# Reshaping a minibinder against NrdH-redoxin

The binder covers a surface of Auritidibacter NrdH-redoxin where a strand runs into a loop. A phenylalanine and a tryptophan sit there among charged side chains, with helical residues on either side.

Target sequence: MSTDDCAPDTPPPVLQVLVKSGCHLCEEAIATAEQIAEEFHVDCGVIDASLRPDLAERFVEEIPVLFVDGLQRDFWRIDTVRLRALLSARRPSSDRPSIEAE

Starting binder, 71 residues: SGSSDEKNFREWLELAKELVKKRPELRKIREEFTEDDYYEVFEKAGGEKDEKKVILGMERIFEFKLEELAQ

The two are predicted to dock like this:
């Protein structure tokens, strides 16, 4: 795995949204997270709960869940003011490749 | 329209305060939540009054605020 010379270990996205099928809040949560990630020049990923039963089991009642740097920071409906504040105060070391290029 | 939302919040708040009063595990929430903190949970829950959802919302918001203060 570490021998893929054109695919280095990429850090996980700064924002990740845990979602499931049939979740009426999930589309809005994804759209909001993606818009704000673009605004702050960070990556945003989507985690499918059907592919991560460990997360689905732990967070079943809170989906959609917003993670920032791997920590749950929001759930259900994303508070955009709070998310922007978190990203503004965020240190860039965990998102090194994009910040070093800028 | 704002008076309708205010009435909905007040009804929701009555439920939330009853829950924190009768449940010992929610004592720190009862002691430390401001009305603004309850309103934040109310908005996040979309005004839903399901007790399980109300309790979960209060617990998660309290944990987020503790994490922010520890920084």

Every structure and binding effect here is predicted by computation, without experimental measurements. Each candidate is built from the working design, the best so far, and compared with it. Swaps are always in the binder, and target residues are identified as such.

## Tryptophan in place of Gly57, glutamine in place of Phe64, tyrosine in place of Glu67

What follows from these three swaps on helix 4?

Result: They are predicted to be severely damaging, with no reliable pose. Originally, Gly57 grazes target Phe75 and Trp76, Phe64 rests against target Gln72 through Phe75, and Glu67 forms a salt bridge with target Arg73. Crowding or lost contacts could be responsible.

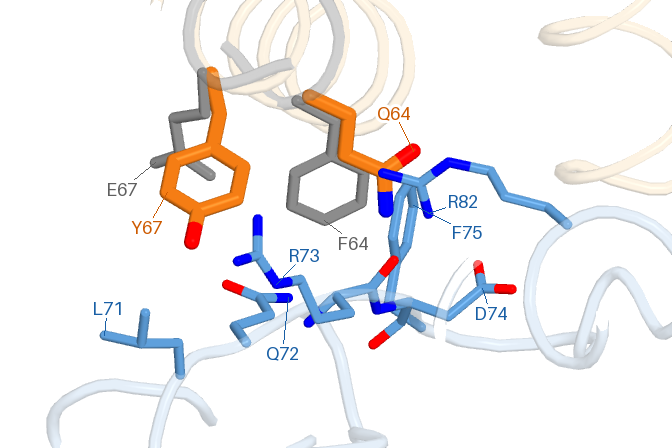
Gln64 and Tyr67 overlaid on the earlier pose near target Arg73 and Phe75, with old side chains gray, new ones orange and target residues blue. Throughout, dashed lines are the polar contacts of just the one model drawn; the text follows the consensus of the predictions, so the two can differ.

## Tryptophan in place of Lys53, asparagine in place of Leu56

How does helix 4 take an aromatic and an amide?

Result: The pair is predicted to be highly damaging, leaving the pose uncertain. Both original residues touch target Trp76, and Leu56 also meets target Glu61 and Glu62. Polar asparagine may cover this patch poorly, or the added tryptophan may crowd it.

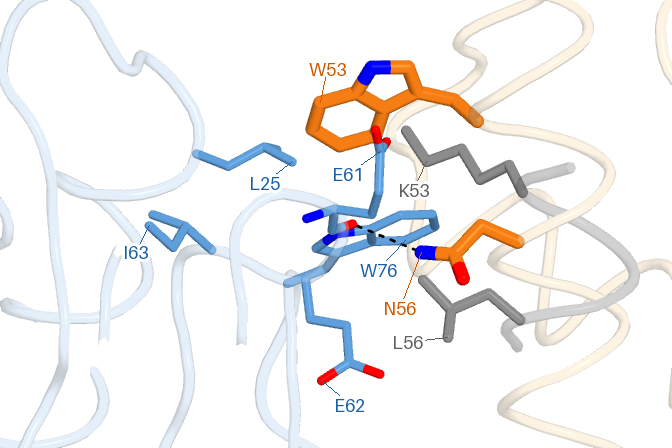
Asn56 and Trp53 with target Glu61, Glu62 and Trp76.

## Tyrosine in place of Lys44, valine in place of Gly46, histidine in place of Lys52

What happens when two lysines and a loop glycine change?

Result: Severe damage is predicted, and no dependable pose emerges. Lys44, on helix 3, and Lys52, on helix 4, pair with target Asp74 and Glu61 respectively, while Gly46 only brushes target Arg77. Losing the two positive charges is a plausible cause.

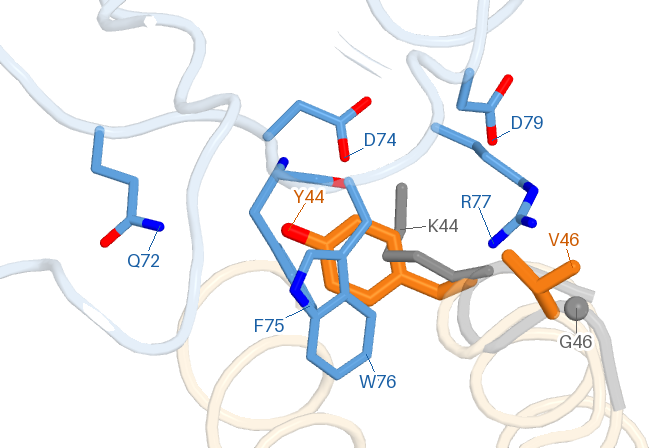
Tyr44 and Val46 overlaid on the earlier pose near target Asp74 and Arg77.

## Isoleucine in place of Phe64

How does a branched side chain compare with a ring against the target strand?

Result: The swap is predicted to be advantageous and enters the working design. Ile64 keeps the packing against target Gln72, Arg73 and Phe75 but no longer reaches Asp74. A smaller hydrophobic group may fit more comfortably, leaving that carboxylate less covered.

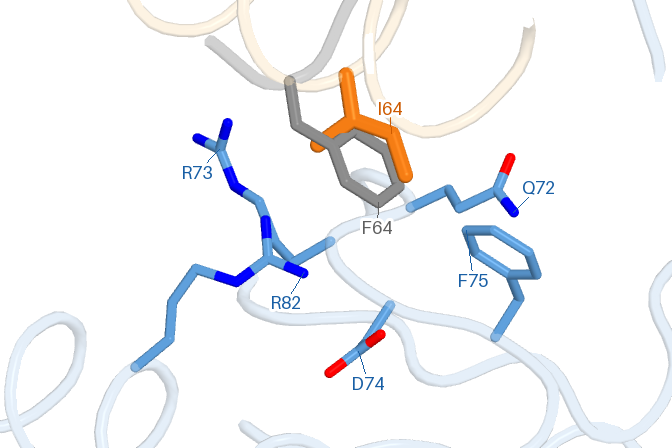
Ile64 with target Gln72, Arg73, Asp74 and Phe75.

## Valine in place of Glu40, leucine in place of Lys44, arginine in place of Lys53

What comes of exchanging these charged residues?

Result: This candidate is predicted to be very damaging and cannot be placed reliably. Valine removes Glu40's possible repulsion from target Asp79, but also its salt bridge with target Arg82. Leucine cannot reproduce Lys44's bridge to target Asp74, while arginine conserves the charge beside target Trp76. The lost bridges may matter most.

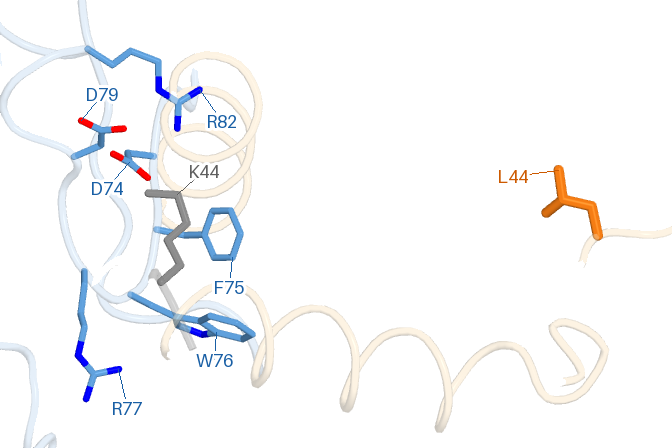
Leu44 overlaid on the earlier pose near target Asp74, Phe75 and Arg77.

## Arginine in place of Glu14, Tyr39 and Glu43

What do three arginines do on helices 1 and 3?

Result: Together they are predicted to be advantageous, and all are kept. Positions 14 and 39 make no lasting target contact before or after. Arg43 grazes target Arg77, as the glutamate does, and now Asp79 too. Elsewhere, Lys53 no longer lies close to the like charge of target Arg77. Added positive charge may suit the target's acidic residues, but no swap is isolated.

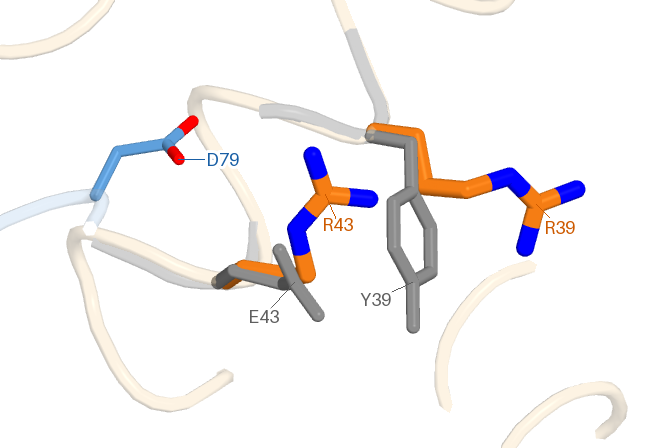
Arg43 and Arg39 with target Asp79.

## Histidine in place of Lys44

How does an imidazole serve at this helix 3 position?

Result: It is predicted to be severely damaging. His44 retains packing on target Phe75 and the hydrogen bond from its own backbone to target Arg77. However, the salt bridge with target Asp74 becomes a hydrogen bond, and both the Trp76 contact and the bond to Arg77's backbone disappear. Lysine's reach and charge appear important.

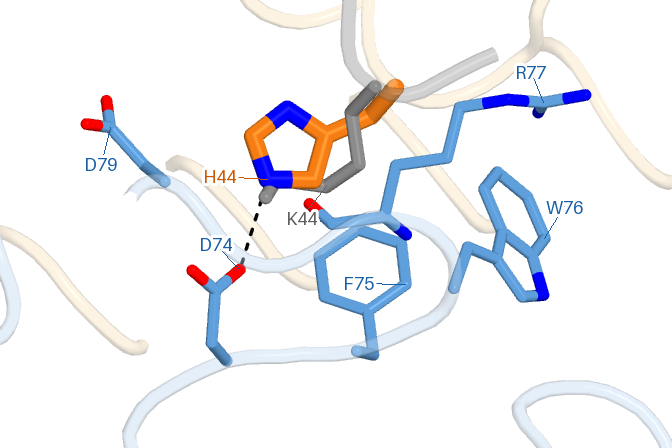
His44 with target Asp74, Phe75, Trp76 and Arg77.

## Methionine in place of Glu68, proline in place of Ala70, glutamate in place of Gln71

How does a remodelled C-terminus fare?

Result: The combination is predicted to be damaging. Met68, on helix 4, packs against target Arg73, Arg82 and Leu86, but gives up Glu68's salt bridges to both arginines. Position 70 stays free of steady contact, and position 71 loses its light touch on Arg73. The new packing may not repay the lost charge pairing.

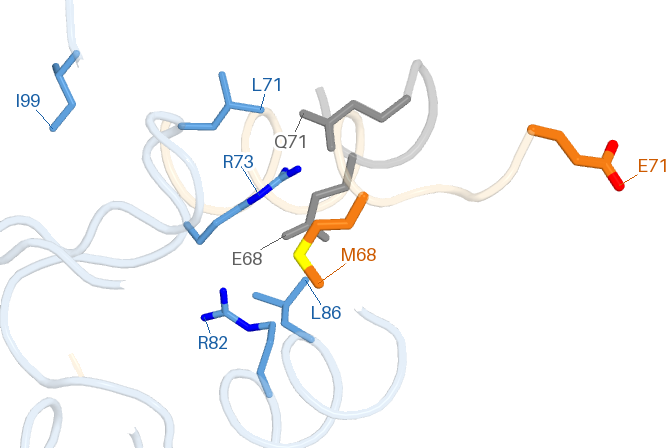
Met68 and Glu71 with target Arg73, Arg82 and Leu86.

## Tyrosine in place of Leu56, leucine in place of Gly57

What does extra bulk do here on helix 4?

Result: The prediction is severe damage, without a trustworthy pose. In the working design, Leu56 lies against target Glu61 and Trp76, and Gly57 skims target Phe75 and Trp76. Larger side chains may hold the helix away from these rings.

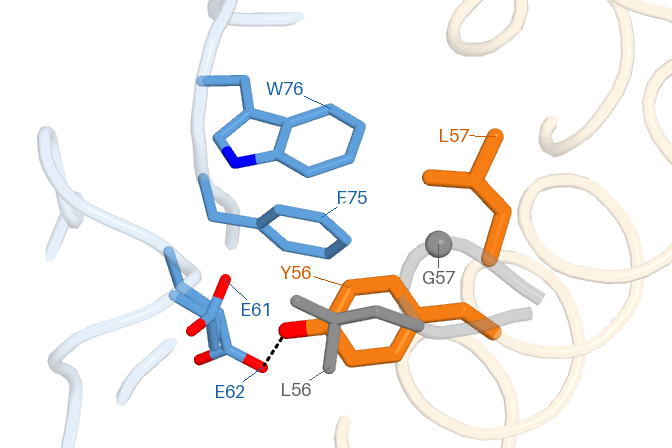
Tyr56 and Leu57 with target Glu61, Phe75 and Trp76.

## Methionine in place of Ala45

How does a longer side chain on helix 3 meet target Trp76?

Result: Methionine is predicted to be damaging. Both residues pack against Trp76, so the contacts do not explain the loss. Perhaps a methyl group already fills the available space.

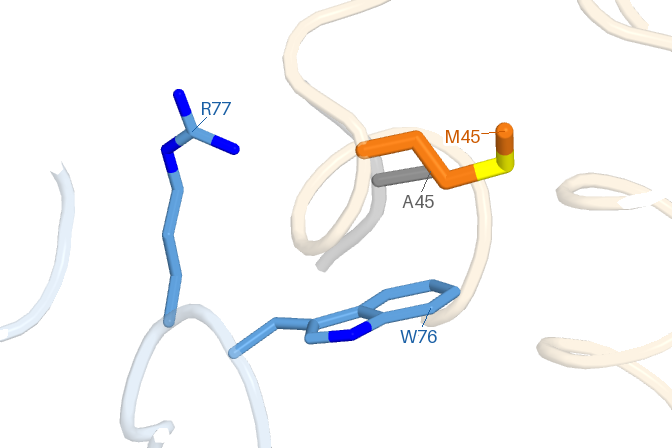
Met45 with target Trp76 and Arg77.

## Glutamine in place of Ala45, methionine in place of Ile64, leucine in place of Ala70

What is the effect of three longer side chains?

Result: They are predicted to be highly damaging, and the pose becomes uncertain. The swaps alter Ala45's contact with target Trp76 and Ile64's with target Gln72, Arg73 and Phe75; Ala70 has no steady partner. Crowding at position 45 would fit the methionine result there, though it is not isolated.

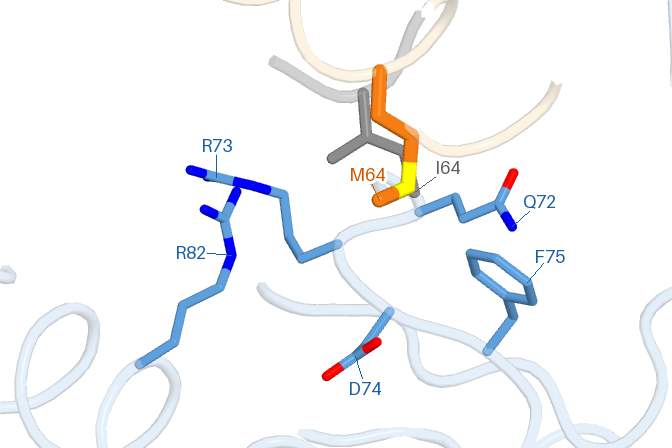
Met64 with target Gln72, Arg73 and Phe75.

## Lysine in place of Gln71

What does a positive side chain do at the binder's tip?

Result: This swap is predicted to be damaging. Gln71 only brushes target Arg73, whereas Lys71 puts a like charge near it, suggesting repulsion.

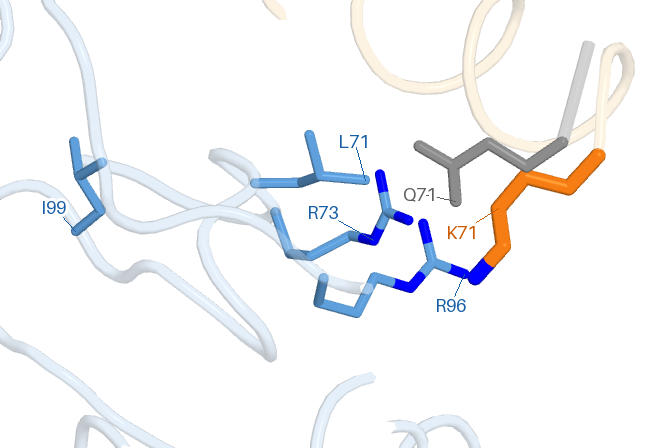
Lys71 with target Arg73 and Arg96.

## Glutamine in place of Ala45, arginine in place of Glu67, asparagine in place of Glu68

How do these polar replacements on helices 3 and 4 behave?

Result: Heavy damage is predicted, with no reliable pose. Glu67 merely grazes target Gln72, but Glu68 bridges target Arg73 and Arg82. Replacing both glutamates probably weakens attraction to this basic patch, and Gln45 may crowd target Trp76.

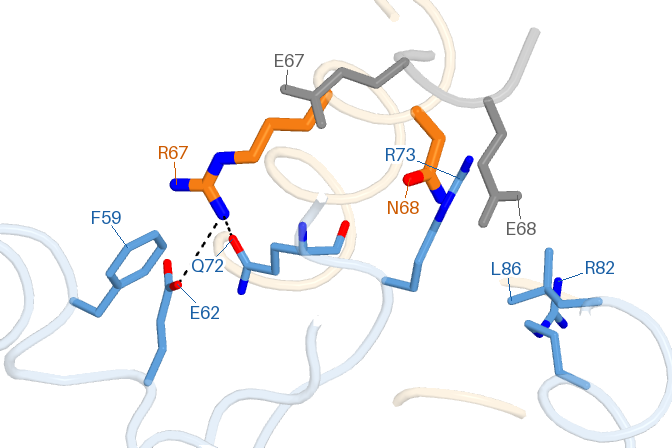
Asn68 and Arg67 with target Gln72, Arg73 and Arg82.

## Serine in place of Gly2, tyrosine in place of Ile61

What follows from a serine on helix 1 and a ring on helix 4?

Result: The pair is predicted to be advantageous and is carried forward. Neither residue at position 2 holds a target contact. Tyr61 packs on target Phe75, as isoleucine does, and Arg43 gains hydrogen bonds to the backbone of target Arg77 and Ile78. Aromatic packing may seat the binder better, although the swaps are not tested separately.

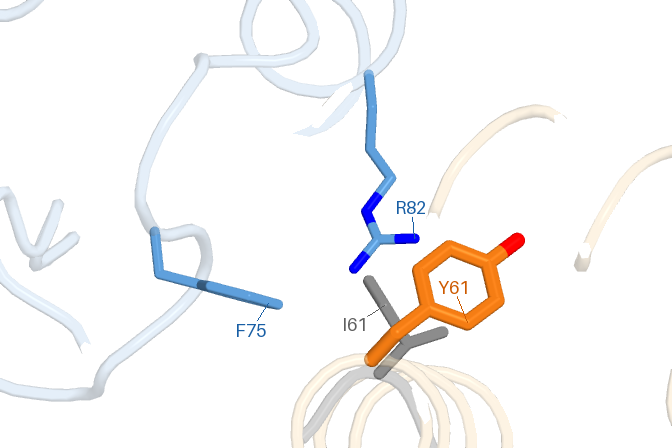
Tyr61 with target Phe75 and Arg82.

## Glutamine in place of Arg43 and Lys53, lysine in place of Arg60

What happens when three basic residues change together?

Result: The candidate is predicted to be severely damaging. Gln53 still packs on target Trp76, and Lys60 preserves Arg60's salt bridge with target Glu62, hydrogen bond to Gln72 and packing on Phe75. Gln43 loses both bonds to the target backbone and barely reaches Arg77, making it the likeliest cause.

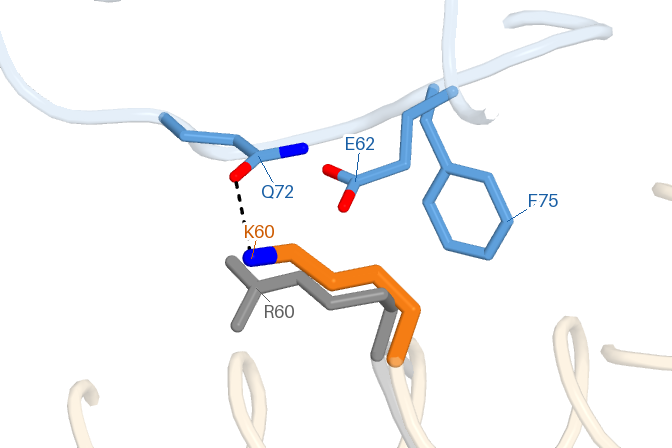
Lys60 with target Glu62, Gln72 and Phe75.

## Aspartate in place of Arg43, glutamine in place of Gly46

How do an acid and an amide fare beside the target loop?

Result: These swaps are predicted to be very damaging. Asp43 loses the bonds to the backbone of target Arg77 and Ile78, and Lys44's backbone bond to Arg77 goes too. Gln46 adds only glancing contacts with target His24, Leu25 and Glu28. The broken hydrogen-bond network probably explains the loss.

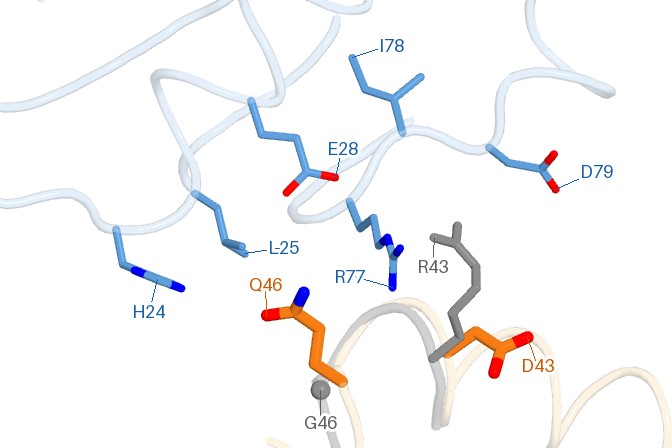
Asp43 and Gln46 with target His24, Arg77, Ile78 and Asp79.

## Tyrosine in place of Ala45 and Arg60, glutamine in place of Leu56

What do two rings and an amide do at the central interface?

Result: Severe damage is predicted, and the binder has no dependable placement. Ala45 and Leu56 both pack on target Trp76, so added bulk and polarity may disturb that fit. Tyrosine also cannot supply Arg60's salt bridge to target Glu62.

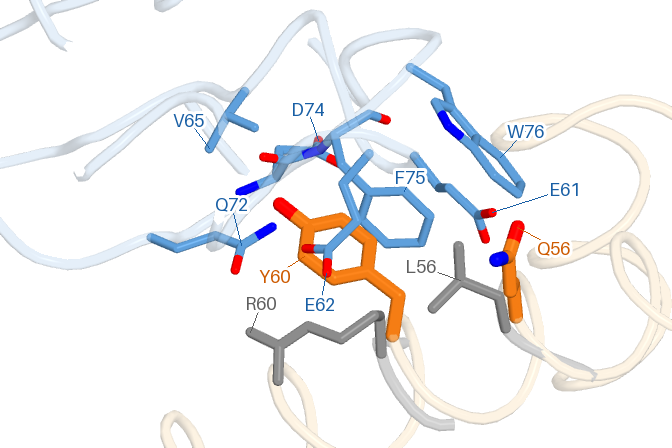
Tyr60 and Gln56 overlaid on the earlier pose near target Glu62, Phe75 and Trp76.

## Tyrosine in place of Lys44

What does this swap do on its own?

Result: It is predicted to be highly damaging, leaving no reliable pose. Lys44 bridges target Asp74, packs on Phe75 and hydrogen-bonds with Arg77. As with histidine and leucine, the replacement lacks the long, charged arm that seems to fit here.

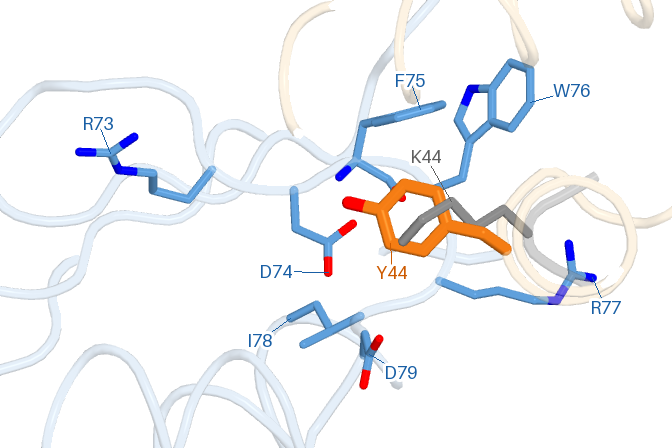
Tyr44 overlaid on the earlier pose near target Asp74, Phe75 and Arg77.

## The resulting design

The best design carries Ser2, Arg14, Arg39, Arg43, Tyr61 and Ile64. It is predicted to be far better than the start, with a confidently modelled interface.

Final sequence: SSSSDEKNFREWLRLAKELVKKRPELRKIREEFTEDDYREVFRKAGGEKDEKKVILGMERYFEIKLEELAQ

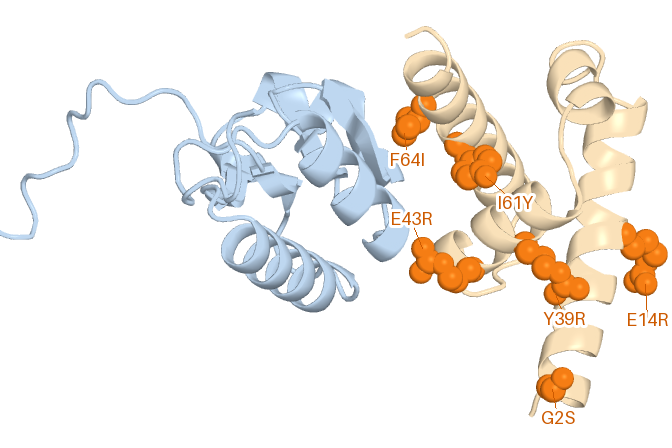
The whole complex, target pale blue and binder pale orange, with side chains that differ from the start as orange spheres.

## What this target wants from a binder

The predictions favor close packing around target Phe75 and Trp76: small Ala45, hydrophobic Leu56 and Lys53 against the tryptophan, with Tyr61 and Ile64 against the phenylalanine. Around these they favor Lys44 paired with target Asp74, Arg43 bonded to the loop backbone, a basic residue at 60 facing target Glu62, and acidic Glu68 facing target Arg82.

The single swaps argue against replacing Lys44, enlarging Ala45 or putting a positive charge at position 71 near target Arg73. Less certainly, because several swaps come together, the predictions also disfavor bulk at Gly57, polar replacements for Leu56, and losing Arg43 or Glu68.